Target, the Mit1 C-terminal Zn finger 2 domain-containing protein from Mycosphaerellales (possibly a single domain): MDRIYCAKKSLVTDSFLILQVRAMLEALKHSNEPEHLVAEAKRYLRALKGNLVQLKKKKEEKERAMREAEAQAAFQYARNPIWQV

Starting design, a 91-residue minibinder: MSSSSIPIKVFVDGGEIEISFNEDSDKTVDKLVASLPPSSRKGRILKLFKKLFILTKKLVEKSPLSKEEKEEIIRSMLRKLVGFFASMASS

The site was a mostly helical surface of the target, running from Lys9 to Lys62 and mixing hydrophobic and charged side chains. All structures and binding changes here came from computer predictions, and none was measured. Each round mutated the baseline, the best design up to that point.

## Round 1

Leu55→Gln was made in the binder's second helix and Gly83→Glu in its third. The starting design could not be docked reliably, so neither old residue had defined contacts. The predicted association improved greatly, and this variant became the baseline.

Gln55 lay against target Leu17, while Glu83 made no lasting contact. Glutamine can pack with its stem and leave its amide in water, which may suit an interface edge, but either mutation could have been responsible.

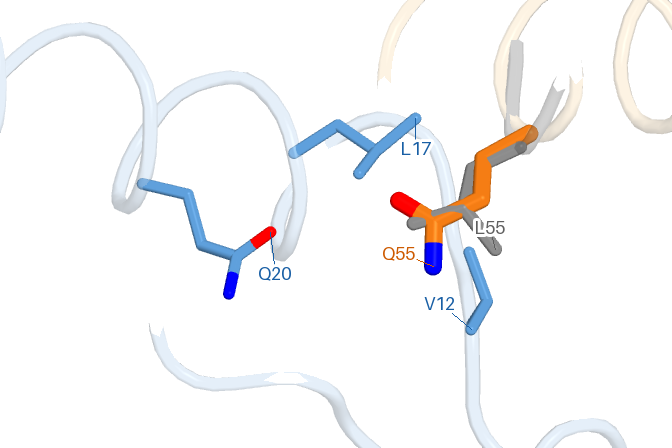
Leu55→Gln near target Val12, Leu17 and Gln20, with the old side chain gray, the new one orange and the target's residues blue. Dashes in these pictures mark polar contacts in a single prediction; only those that persist from model to model count as bonds in the text.

## Round 2

Ile45→Leu changed a second-helix residue with no stable target contact, and Phe84→Met replaced a third-helix ring resting on target Leu37, Glu40 and Ala41. The predicted result was a large loss relative to the baseline.

No reliable binding arrangement remained. Flexible methionine may have been a poor substitute for the flat ring, although Leu45 could also have contributed.

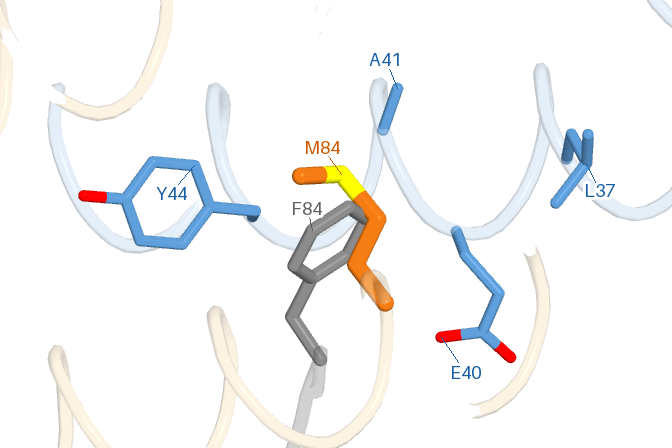
Phe84→Met beside target Leu37, Glu40, Ala41 and Tyr44.

## Round 3

Leu52→Ile and Gln55→Phe both fell in the second helix, where binder Leu52 touched target Met24 and Leu48, and Gln55 touched target Leu17. In silico, affinity declined sharply.

The model could no longer place the binder with confidence. Isoleucine branches closer to the backbone than leucine, and phenylalanine is bulkier than glutamine, so either might have spoiled the fit.

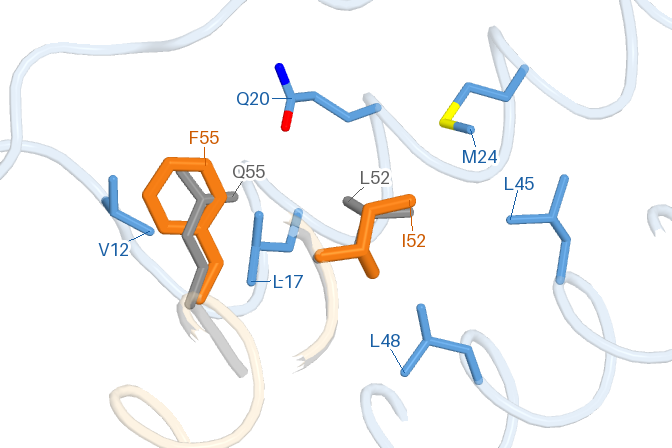
Leu52→Ile and Gln55→Phe overlaid on the earlier pose, near target Leu17, Met24 and Leu48.

## Round 4

Thr56→Trp altered a second-helix contact with target Leu48 and Leu52. In the following loop, Pro64→Arg replaced a residue grazing target Lys59 and Lys62, and Leu65→Trp one lying on target Leu55, Lys58 and Lys62. This binder was predicted to bind more weakly, and was set aside.

Trp56 added packing and a hydrogen bond with target Asn51. However, Arg64 brought positive charge near target Lys62, Trp65 lost that lysine, and binder Val60 left target Leu55. Repulsion and crowding may have outweighed the new contacts.

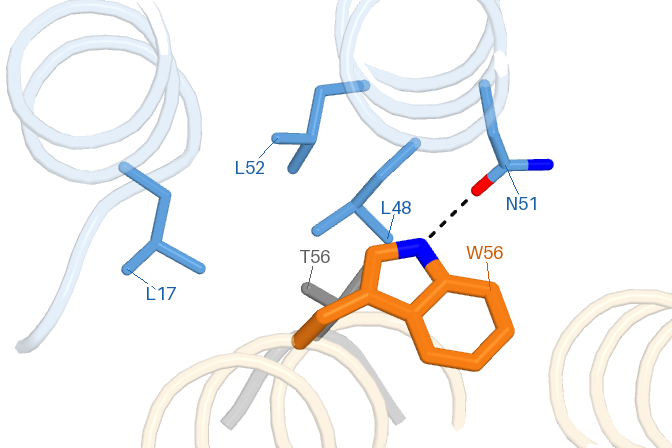
Thr56→Trp among target Leu17, Leu48, Asn51 and Leu52.

## Round 5

Phe21→Leu changed a loop residue without a persistent target contact, and Met88→Ile a third-helix residue touching target Leu37. Predicted binding was improved, and both mutations were carried forward.

Ile88 kept the Leu37 contact, Leu21 still made none, and binder Ser87 gained a backbone hydrogen bond to target His36. The less flexible isoleucine may have steadied this end of the helix, though its effect was not isolated.

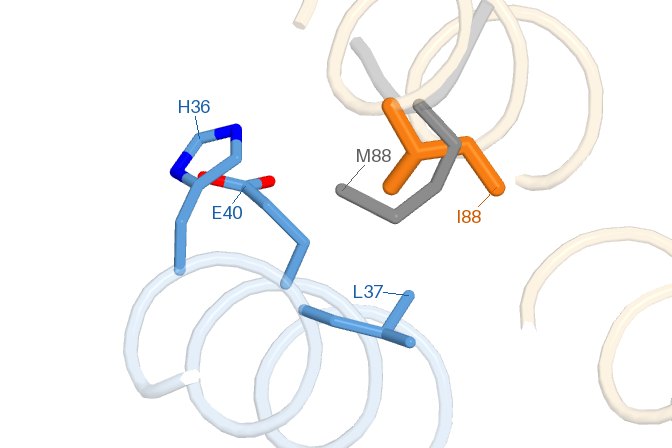
Met88→Ile beside target His36, Leu37 and Glu40.

## Round 6

Leu81→Arg and Phe84→Tyr changed two third-helix residues that shared target Tyr44, with Phe84 also covering target Glu40 and Ala41. The modelled association deteriorated severely.

The complex had no dependable pose. Both mutations put polar groups into a hydrophobic contact, where shedding water is costly unless new partners compensate.

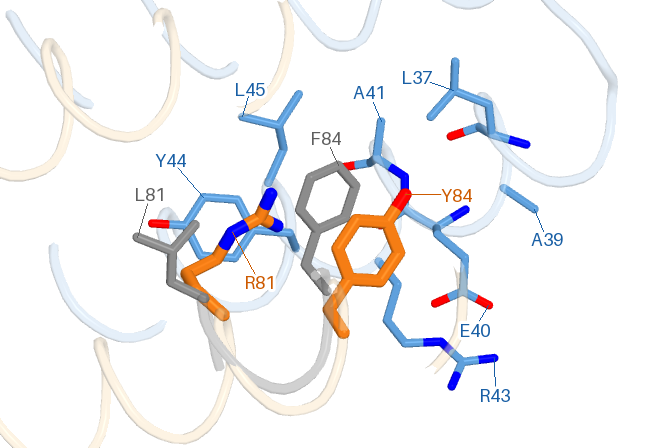
Phe84→Tyr and Leu81→Arg overlaid on the earlier pose, near target Glu40, Ala41, Arg43 and Tyr44.

## Round 7

Asn22→Asp in a loop and Lys58→Arg in the second helix changed binder residues with no regular target contacts. Phe84→Ser removed the ring lying across target Glu40, Ala41 and Tyr44. The computed result was a large loss against the baseline.

Asp22 and Arg58 stayed out of contact, and Ser84 reached only Tyr44. Binder Ser91 gained a hydrogen bond to target His36, but Ser87 lost its own, and Lys80 left target Tyr44. The space vacated by the ring was the likeliest cause.

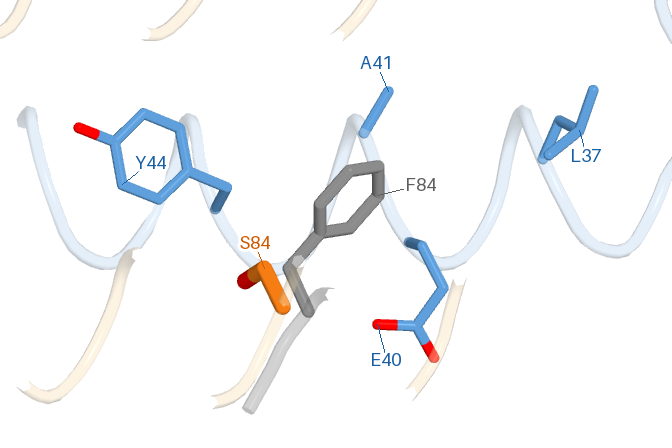
Phe84→Ser facing target Leu37, Glu40, Ala41 and Tyr44.

## Round 8

Ile45→Val shortened a side chain that by now touched target Leu37, and Leu81→His replaced one resting on target Tyr44. In silico, affinity fell far below the baseline.

Both contacts survived, and His81 even hydrogen-bonded to Tyr44, so the contacts alone did not explain the drop. As with arginine, polarity at position 81 may have been costly.

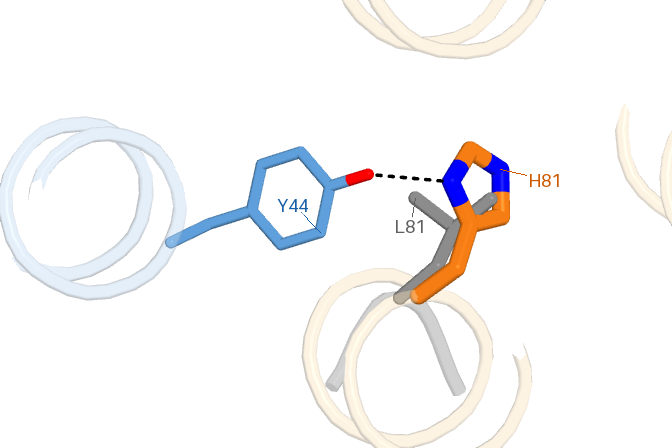
Leu81→His beside target Tyr44.

## Round 9

Gln55→Lys and Leu59→Thr changed second-helix neighbours on target Leu17, with Leu59 also touching target Thr13 and Asp14. Phe84→Val shrank the contact with target Glu40, Ala41 and Tyr44. This binder was expected to bind far more weakly.

No trustworthy placement emerged. Threonine and valine are both shorter and less favourable in helices, so packing may have suffered at two separate patches.

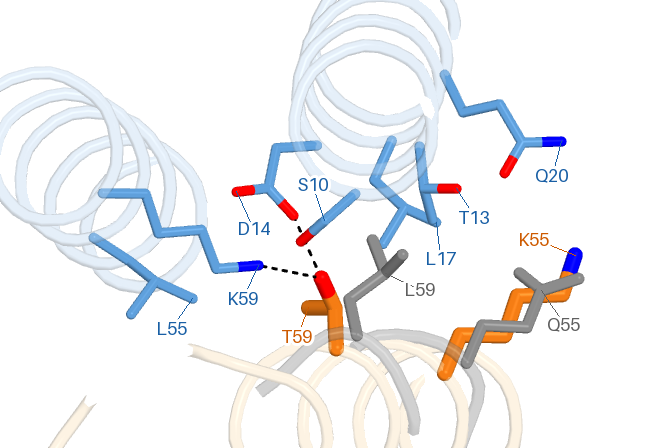
Leu59→Thr and Gln55→Lys near target Thr13, Asp14, Leu17 and Gln20.

## Round 10

Phe49→Tyr added a hydroxyl to a second-helix ring set among target Met24, Ala41, Tyr44 and Leu45. Leu59→Gln changed the contact with target Thr13, Asp14 and Leu17. Predicted binding was badly impaired.

Tyr49 kept its partners. Gln59 hydrogen-bonded to the backbone of target Val12 but lost Asp14, and binder Ser87 lost its bond to target His36. One or both hydrophobic contacts probably tolerated added polarity poorly.

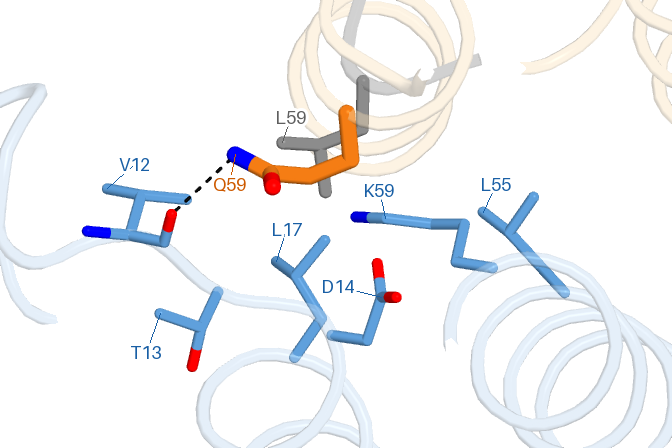
Leu59→Gln near target Val12, Thr13, Asp14 and Leu17.

## Round 11

Phe53→Asp changed a second-helix residue that only brushed target Tyr44, and Leu81→Phe one that packed against it. Ser91→Ile replaced the terminal residue, which lightly touched target His36. The modelled association seemed to hold, and the baseline was retained.

Asp53 remained marginal, Phe81 kept Tyr44, and Ile91 lay on target His36 and Leu37. Position 81 apparently accepted another hydrophobic side chain, although opposing effects could have cancelled.

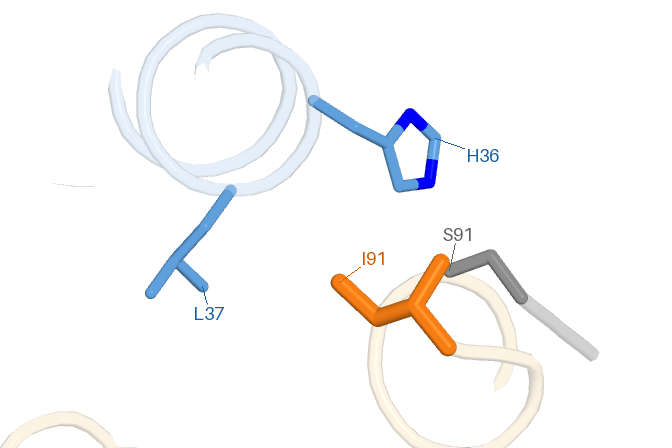
Ser91→Ile beside target His36 and Leu37.

## Round 12

Lys47→Ala changed a second-helix residue with no consistent target contact. In the third helix, Lys80→Asn replaced a residue lying on target Tyr44 and Ala47, while Ser87→Gly removed a side chain at target Glu40, where serine packed and hydrogen-bonded. The predicted result was a gain, and all three mutations entered the baseline.

Asn80 kept both partners and hydrogen-bonded to target Asn51, as binder Ser76 now did too. Gly87 lost Glu40 but retained the backbone bond to target His36, Ala47 of the binder made no contact, and Pro64 left target Lys59. The pairing around Asn51 plausibly helped, though no variant tested it alone.

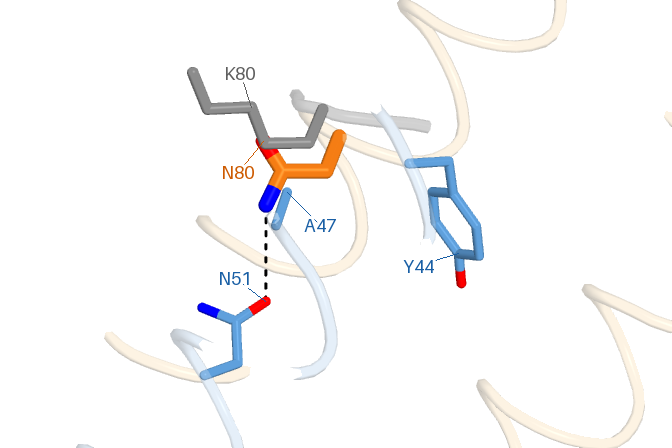
Lys80→Asn near target Tyr44, Ala47 and Asn51.

## Round 13

Ser35→Ala changed a first-helix residue without a firm target contact, and Val60→Ile enlarged a second-helix contact with target Leu55. Phe84→Ser again took the ring off target Glu40, Ala41 and Tyr44. In silico, affinity declined.

Ala35 made no contact and Ile60 kept its partner, but Ser84 touched only Tyr44. Binder Phe49 also lost target Leu45, and Asn80 lost target Tyr44, suggesting that the ring had supported neighbouring contacts.

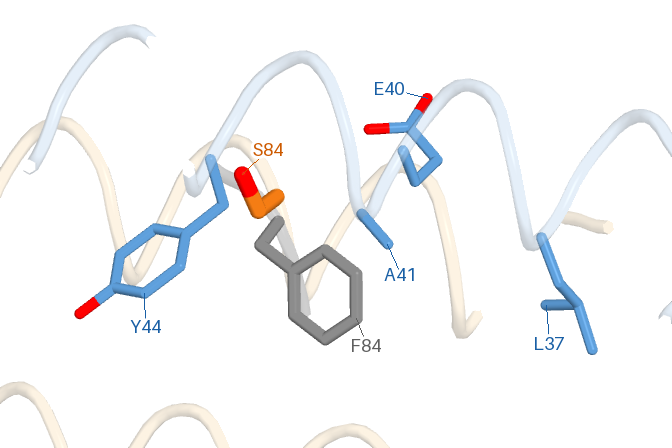
Phe84→Ser near target Leu37, Glu40, Ala41 and Tyr44.

## Round 14

Ser63→Trp enlarged a loop residue touching target Lys59, and Ile88→Asn replaced one resting on target Leu37 and Glu40. This binder was predicted to bind much more weakly.

Trp63 spread across target Leu55, Lys58 and Lys59, while Asn88 traded its predecessor's partners for packing and a hydrogen bond with target His36. Binder Lys42 and Phe84 picked up Leu37 as Arg41 lost it, and Met77 and Asn80 lost their links to target Asn51. The binder seemed to have shifted into a poorer fit.

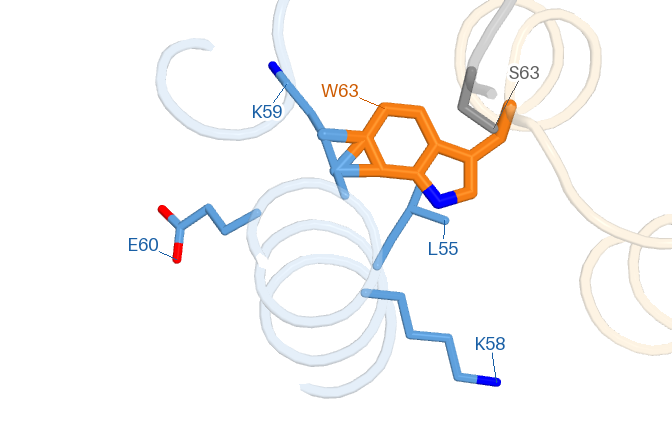
Ser63→Trp beside target Leu55, Lys58 and Lys59.

## Round 15

Leu52→Tyr enlarged the binder's contact with target Met24 and Leu48. Glu69→Ser removed a third-helix salt bridge to target Lys62, and Ser91→Glu added charge to a residue touching target His36. Predicted binding was severely impaired.

The model found no convincing arrangement. As in round 3, a changed shape at binder position 52 may have fitted badly, but the missing salt bridge or new charge could also have mattered.

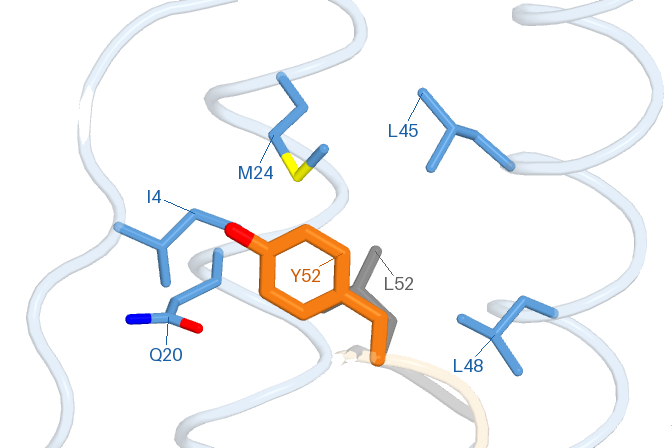
Leu52→Tyr overlaid on the earlier pose, near target Gln20, Met24, Leu45 and Leu48.

## Round 16

Asn80→Met replaced the residue that packed on target Tyr44 and Ala47 and hydrogen-bonded to target Asn51. Ser91→Tyr enlarged the contact with target His36. The modelled association deteriorated.

Met80 touched all three partners without the hydrogen bond, and Tyr91 stayed on His36. Binder Ser76 and Met77 also lost their links to Asn51, supporting the inference that it preferred a polar partner.

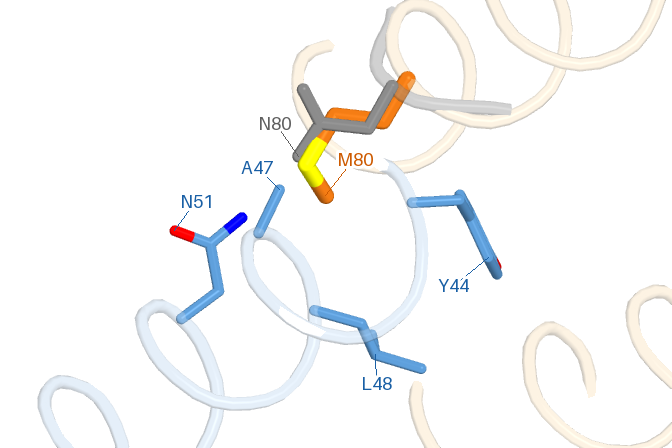
Asn80→Met near target Tyr44, Ala47, Leu48 and Asn51.

## What the predictions favored

The best design came from round 12, with a confidently modelled interface and far better predicted binding than the start. It carried Phe21→Leu, Lys47→Ala, Leu55→Gln, Lys80→Asn, Gly83→Glu, Ser87→Gly and Met88→Ile.

Its sequence: MSSSSIPIKVFVDGGEIEISLNEDSDKTVDKLVASLPPSSRKGRILALFKKLFIQTKKLVEKSPLSKEEKEEIIRSMLRNLVEFFAGIASS

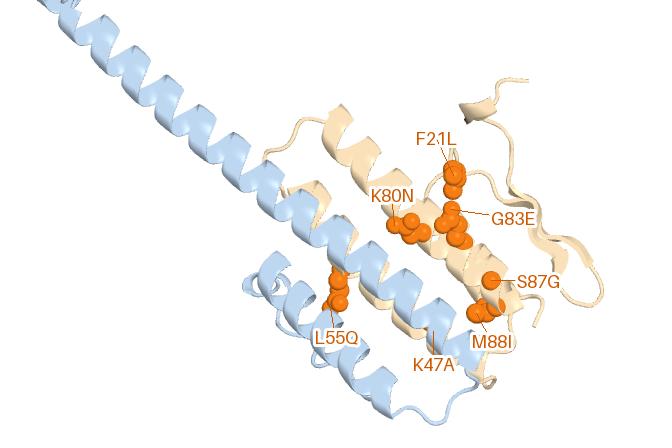
The final complex, with the target pale blue, the binder pale orange and side chains that differ from the start as orange spheres.

The predictions favored hydrophobic side chains of well-matched shape along the binder's second and third helices. Phe49 and Phe84 covered target Ala41 and Tyr44, leucine or phenylalanine at 81 also met Tyr44, and Ile45 and Ile88 met target Leu37. Binder Leu52 fitted target Met24 and Leu48, while Leu59 and Gln55 lay on target Leu17.

The favored polar contacts had specific partners: binder Asn80 and Ser76 with target Asn51, Arg41 with target Glu33, Glu69 with target Lys62, and a backbone bond from Gly87 to target His36.

Since mutations always came in groups, individual assignments remained inferences. The predictions argued against replacing Phe84, reshaping binder Leu52, adding polarity at 49, 59, 81 or 88, and putting bulk or positive charge in the loop facing the target's lysines. An extra hydrogen bond was not enough where the surrounding fit suffered.